Engineer: The target is the 5' nucleotidase, deoxy (Pyrimidine), cytosolic type C protein (NT5C) from Planctomycetota.

Target sequence: MNPLAPLDAESQRFGLLVDMDGVLVDFVTAALRLHDRMDVGENWPAGTWDFPTVLGISDREFWHPIHEAGAEFWASLTSYPWCDELLSLIADSGDWSILTSPSHDPYCSAGKISWLQQRFGRGFRNFLVGPPKWLCARPDQLLIDDNDSNVRNFRARGGQAILFPQPWNENHALTIDRISYVREQLEQARAIG

Starting minibinder: MDDDDIDLDDPEWLAEHFTSDELSQFRYYYGIYDDDDDDDDDEDRRRRRAGMESYMRAFLRFR

A model of the two together, with the target as the first chain:
């Protein structure tokens, strides 16, 4: 039996939409390694998202080797050390799904889904793929994303959002306290409910 | 205000309306690069450019 369980004020449940790259999986380290530029990771320009510019190369030079590696590049990404802890915190806070925006390359999407199946099992279907993420914005939906614009746009469309601390976004000063920050933000979102 | 005047071929216009970080995200999503080959003119690329313009237009409405 699948009961229809409407939300009410006392239930205070919200859905969490969780980004992959930069939140659960370490795309940046994999990209730097592929470009033989691991040196850049130690001195990332604070708050700078434009990865090709950070490496001093063109868009084509940055993305072509990644596309040539195909779906396996994405499927083999290493999870961050905090991945399991973050997912546990998220699951304690509400029902969650992946919300990820792949490149135009269809093998990017295939690799991301393969990664999810390896991590969560072949039956895992709790994911949404593709821009624009703001189409999911609702008062009872909370986005966790490392991109400043995704967070801003989601909030502007009526959703809640947490900017996950990373060197390349506005929360770059919080990278030592990532999980504590997310916990506090999730607690605050529940309290206003 | 006229948000229909997206000009993907005008670098000064793009820099006036978007940050470098924002443009990098659009290029990733749609695979439209500043250093694309001039001989890569096909229907798929034209559709991706149209999609990028639509995404950028929606983006500007909420800044």
């Amino acid at each position: 039996m699948n009961p229809l369980a409407p939300l009410d004020a006392e239930s205070q449940r919200f859905g969490l939409l969780v980004d992959m790259d930069g939140v659960l999986v370490d795309f940046v380290t994999a990209a730097l390694r592929l470009h033989d530029r691991m040196d850049v990771g130690e001195n990332w320009p604070a708050g700078t998202w434009d990865f090709p510019t950070v490496l001093g190369i063109s868009d084509r030079e940055f993305w072509h080797p990644i596309h040539e590696a195909g779906a396996e590049f994405w499927a083999s990404l290493t999870s961050y050390p905090w991945c399991d802890e973050l997912l546990s915190l998220i699951a304690d806070s509400g029902d969650w799904s992946i919300l990820t925006s792949p490149s135009h390359d269809p093998y990017c999407s295939a690799g991301k889904i393969s990664w999810l199946q390896q991590r969560f099992g072949r039956g895992f279907r709790n994911f949404l793929v593709g821009p624009p993420k703001w189409l999911c914005a609702r008062p009872d939906q909370l986005l966790i994303d490392d991109n400043d614009s995704n967070v801003r746009n989601f909030r502007a469309r009526g959703g809640q959002a947490i900017l996950f601390p990373q060197p390349w976004n506005e929360n770059h000063a919080l990278t030592i306290d990532r999980i504590s920050y997310v916990r506090e933000q999730l607690e605050q979102a529940r309290a206003i409910g | 205000m006229d948000d229909d005047d997206i000009d993907l071929d005008d670098p000064e216009w793009l820099a006036e309306h978007f940050t470098s970080d924002e443009l990098s995200q659009f290029r990733y999503y749609y695979g439209i690069y500043d250093d694309d080959d001039d001989d890569d003119d096909d229907e798929d690329r034209r559709r991706r450019r149209a999609g990028m313009e639509s995404y950028m237009r929606a983006f500007l409405r909420f800044r």

Analyst: Every structure and binding effect here is a computer prediction, not a measurement.

Engineer: What does D37Q do in the binder?

Analyst: Predicted binding is essentially unchanged. The binder's loop residue Asp37 only grazes the target's Arg60, and glutamine finds no lasting partner, so this charge seems dispensable. The starting design remains the running best.

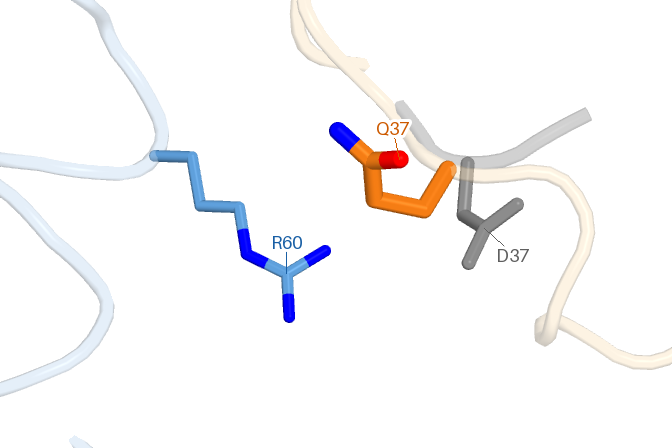
D37Q beside the target's Arg60, with the old side chain gray, the new one orange and target residues blue. Throughout, dashed lines are the polar contacts of just the one model drawn; the text counts only contacts that most of the models share.

Engineer: And D21N, in the binder's second helix?

Analyst: That is predicted to stabilize the complex. Like the aspartate, Asn21 rests against the target's Thr48 and Trp49 and hydrogen-bonds to the backbone of Trp49 and Asp50, but it also bonds to the Gly47 backbone. An amide can donate hydrogen bonds and carries no charge to repel Asp50, which may explain the gain. The binder's Gly31 also picks up a backbone bond to the target's His104. This candidate becomes the running best.

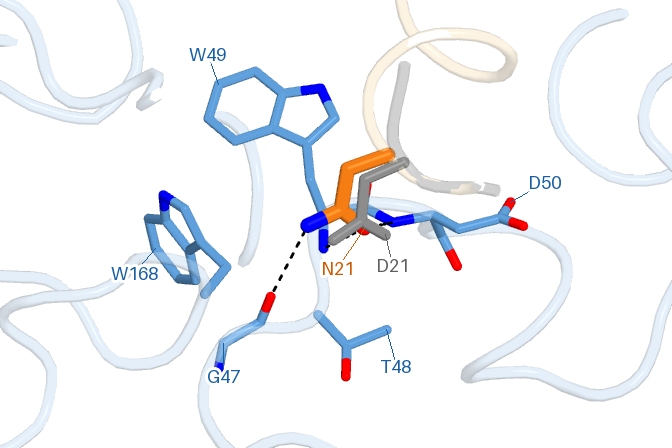
D21N with the target's Gly47, Thr48, Trp49, Asp50 and Trp168.

Engineer: How does A58G fare in the third helix?

Analyst: It is expected to make little difference. The binder's Ala58 lies against the target's Trp134, while glycine only brushes Trp134 and Arg157. The methyl group apparently contributes little, and the running best keeps alanine.

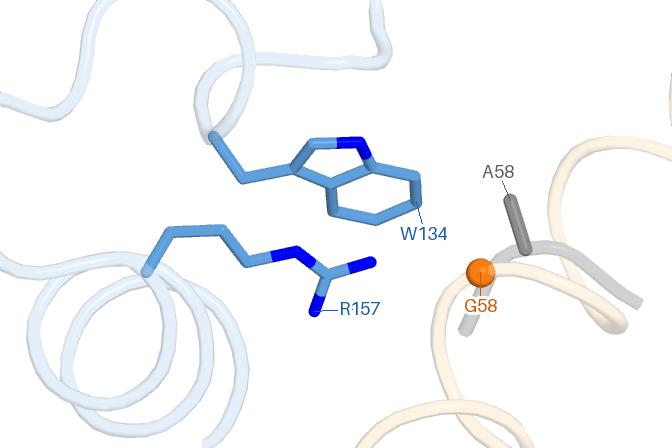
A58G near the target's Trp134 and Arg157.

Engineer: What about E22Y, in the second helix?

Analyst: It is predicted to destabilize the complex severely. The binder's Glu22 hydrogen-bonds to the target's Ser149 and forms a salt bridge with Arg152. Tyrosine is bulkier and lacks the charge for that pairing, a plausible cause. This candidate has no reliable predicted pose, though, so its contacts are unknown. Glutamate stays.

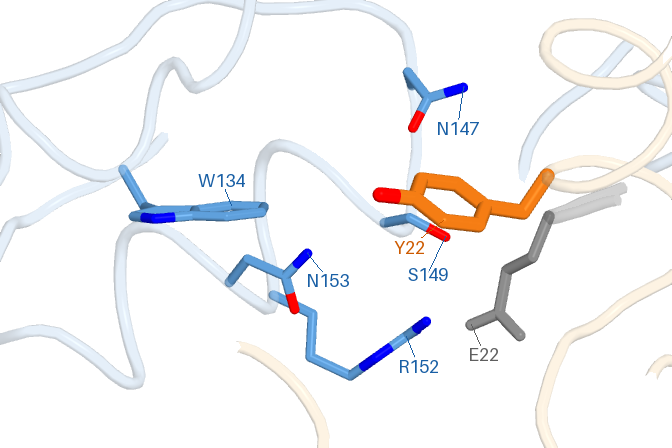
E22Y laid onto the earlier design's pose, with the target's Trp134, Asn147, Ser149, Arg152 and Asn153.

Engineer: What happens with F59S?

Analyst: The prediction hardly moves. In the binder's third helix, Phe59 covers the target's Trp134, Ser149 and Asn153, whereas serine just skims Asn153. The contacts don't explain why losing the ring costs so little. The running best is unchanged.

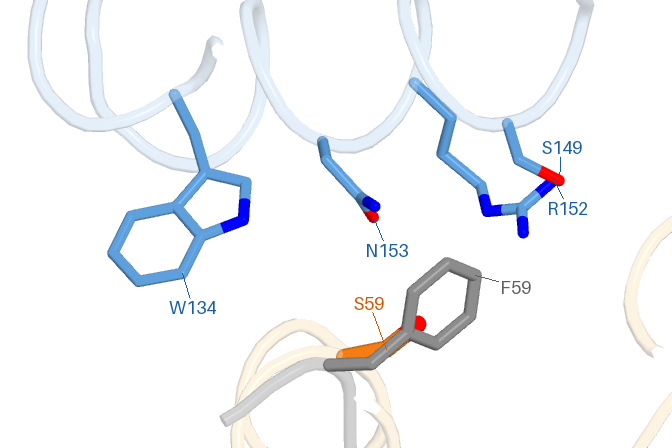
F59S with the target's Trp134, Ser149, Arg152 and Asn153.

Engineer: And reversing a charge with R27E?

Analyst: This edit is expected to hurt badly. Arg27, in the binder's second helix, forms a salt bridge with the target's Asp59. Glutamate puts a negative charge against that same acid, probably turning attraction into repulsion. The binder's Ser24 also loses its hydrogen bond to the target's Asp50. Arginine is retained.

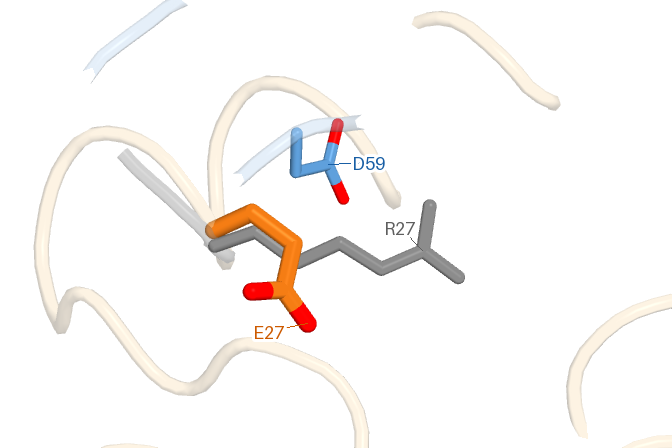
R27E next to the target's Asp59.

Engineer: What does Y55W do in the third helix?

Analyst: It is predicted to diminish binding sharply. The binder's Tyr55 sits against the target's Pro131, Pro132 and Trp134, and tryptophan touches the same residues, so those contacts alone don't explain it. The binder's Phe59 does lose contact with the target's Ser149, hinting that the larger ring shifts the helix. The edit is dropped.

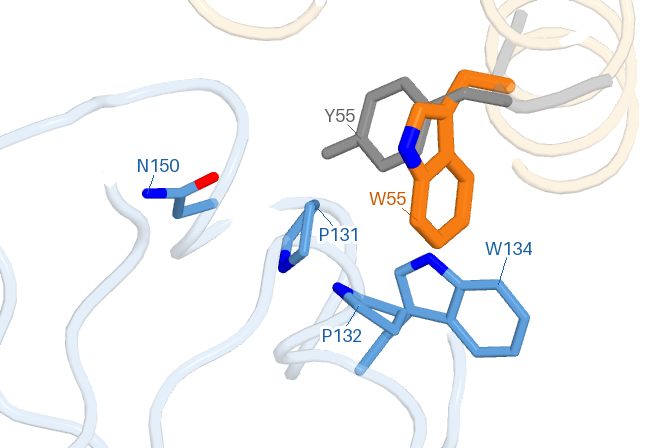
Y55W with the target's Pro131, Pro132, Trp134 and Asn150.

Engineer: How about R63M, at the binder's C-terminus?

Analyst: The expected effect is neutral. The binder's Arg63 lies near another positive charge, the target's Arg152. Methionine removes that repulsion but scarcely reaches Arg152. The repulsion probably matters little at a chain end, and the running best stands.

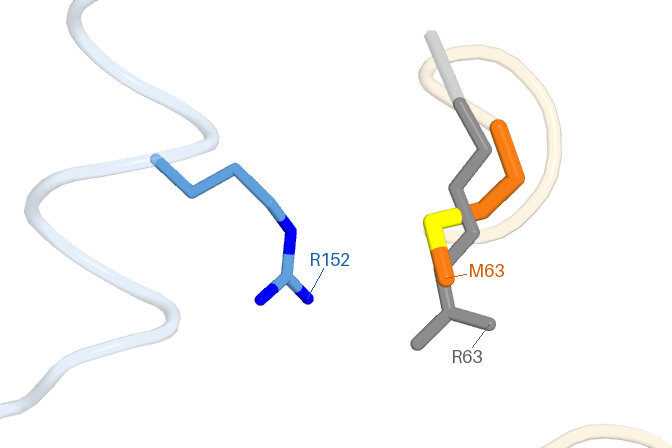
R63M near the target's Arg152.

Engineer: What comes of G31L, in the loop after the second helix?

Analyst: The complex is predicted to be destabilized. The binder's Gly31 makes a backbone hydrogen bond to the target's His104, while leucine presses against Ser103, His104 and Asp105. Meanwhile, the binder's Ser20 and Asn21 lose their bonds to the target's Asp50. The added bulk may nudge the second helix out of place, so extra contact here is no bargain. Glycine stays.

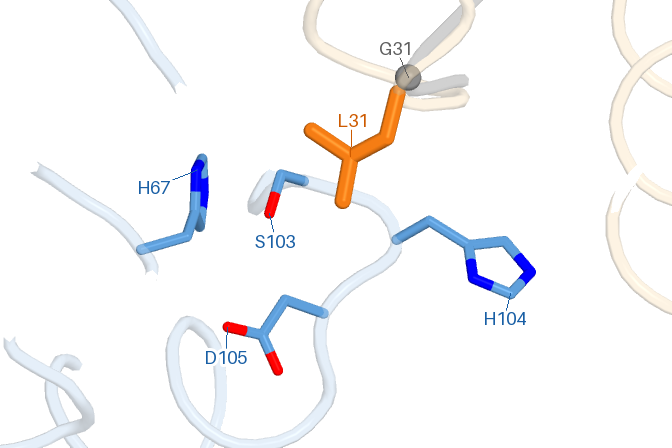
G31L with the target's His67, Ser103, His104 and Asp105.

Engineer: Back at position 55, what does Y55N do?

Analyst: It is expected to hurt a great deal. Asparagine gives up tyrosine's packing, only grazing the target's Pro131 and Trp134, and the binder's Asn21 and Glu22 lose contacts too. Aromatic rings stack well on prolines, but since tryptophan also fares poorly, this patch seems to need a ring of tyrosine's size and shape. Tyr55 remains.

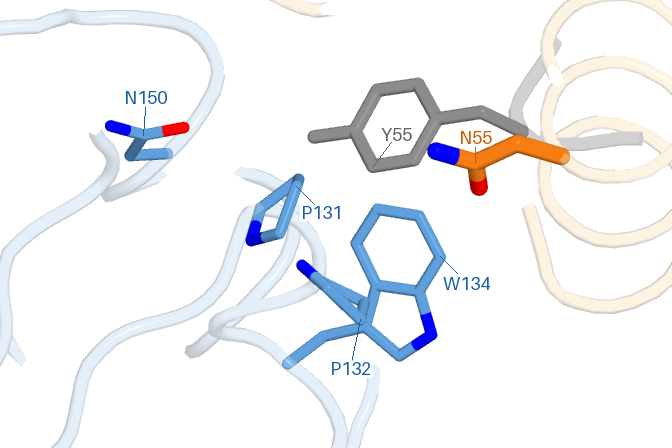
Y55N with the target's Pro131, Pro132, Trp134 and Asn150.

Engineer: And S20P, early in the second helix?

Analyst: Predicted binding stays about level. Proline cannot make the hydrogen bond from the binder's Ser20 to the target's Asp50, and hardly touches that residue. However, the binder's Arg27 gains a salt bridge with Asp50, which may compensate. The running best keeps serine.

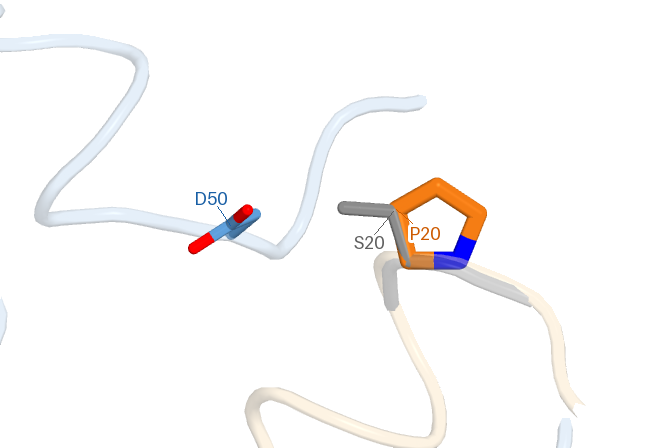
S20P beside the target's Asp50.

Engineer: What is the effect of A58I?

Analyst: It is predicted to diminish binding greatly. Isoleucine meets the target's Trp134 as alanine does, but the binder's Asn21, Gly31 and Asp34 all lose contacts elsewhere. Since glycine is tolerated, the likely problem is space: a branched side chain may wedge the partners apart. Alanine stays.

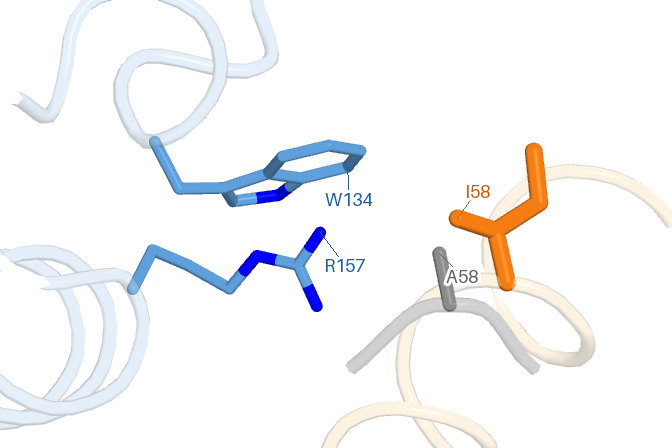
A58I near the target's Trp134 and Arg157.

Engineer: How does Y33G do, in the loop?

Analyst: That one is expected to hurt. The binder's Tyr33 lies across the target's Asp59, Arg60 and Trp63, while glycine offers only a backbone hydrogen bond to Arg60. The binder's Asp34 also loses its backbone bond to the target's Asp59. The ring probably both covers this surface and steadies the loop, and the running best keeps it.

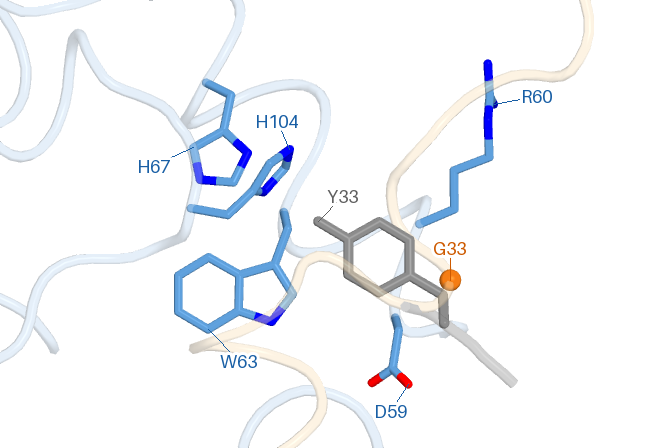
Y33G with the target's Asp59, Arg60, Trp63, His67 and His104.

Engineer: What about Y29E, in the second helix?

Analyst: It is predicted to diminish binding. The binder's Tyr29 nestles against the target's Ser101 and Pro131, and their main chains link Tyr29 to the target's His104. Glutamate keeps that hydrogen bond and the Pro131 contact but loses Ser101. A charged group is likely a poor substitute for a ring beside proline, so the edit is not carried forward.

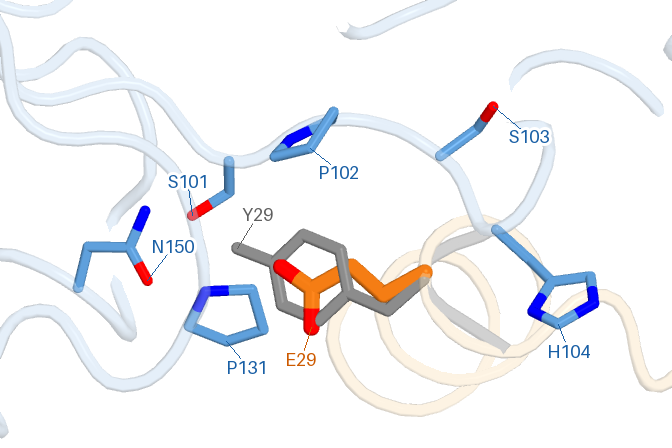
Y29E with the target's Ser101, Pro102, Ser103, His104, Pro131 and Asn150.

Engineer: And F62L, in the third helix?

Analyst: This edit is predicted to boost binding. The binder's Phe62 rests on the target's Arg157, whereas leucine reaches Trp134 and Asn153 as well. The smaller, more flexible side chain seems to settle better between them, although the binder's Glu22 loses its hydrogen bond to the target's Ser149. This candidate becomes the running best.

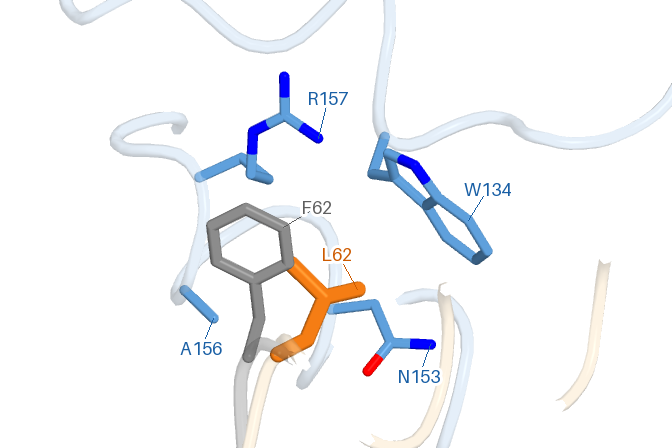
F62L with the target's Trp134, Asn153, Ala156 and Arg157.

Engineer: Which design is best overall?

Analyst: The one carrying D21N and F62L. It is predicted to bind far better than the start, with a confidently modelled interface.

Final sequence: MDDDDIDLDDPEWLAEHFTSNELSQFRYYYGIYDDDDDDDDDEDRRRRRAGMESYMRAFLRLR

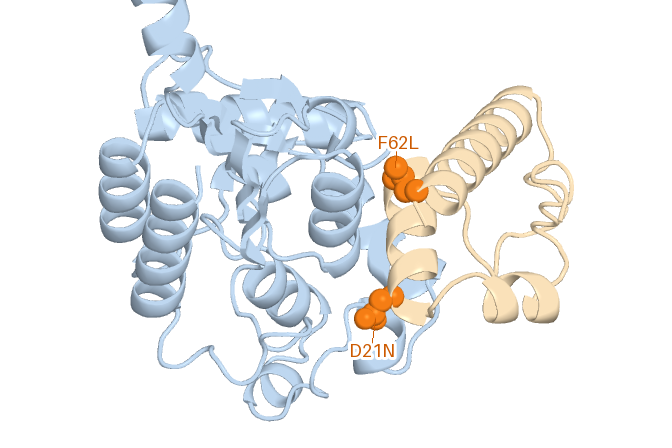
The whole final complex, with the target pale blue, the binder pale orange and side chains that differ from the start as orange spheres.

Engineer: So what does this target want from a binder?

Analyst: On the binder's second helix, the predictions favor a neutral amide at 21 for the target's backbone from Gly47 to Asp50, glutamate at 22 facing Arg152, and a positive charge at 27 facing Asp59. The binder's Gln25 bonds to the target's Asn147 and Asn150, and its Tyr28 lies on Trp63, Pro102 and Ser103, though no edit tests either position.

They also favor tyrosines at binder positions 29, 33 and 55, covering the target's Pro131, Trp63 and Trp134 surfaces. Beside the target's Trp134, binder position 58 should stay small, and leucine suits 62 better than phenylalanine. Positions 20, 37, 59 and 63 each tolerate the one substitution tried.

The predictions argue against an acid at 27 or 29, tyrosine at 22, bulk at 31 or 58, stripping the ring from 33, and going much larger or smaller than tyrosine at 55.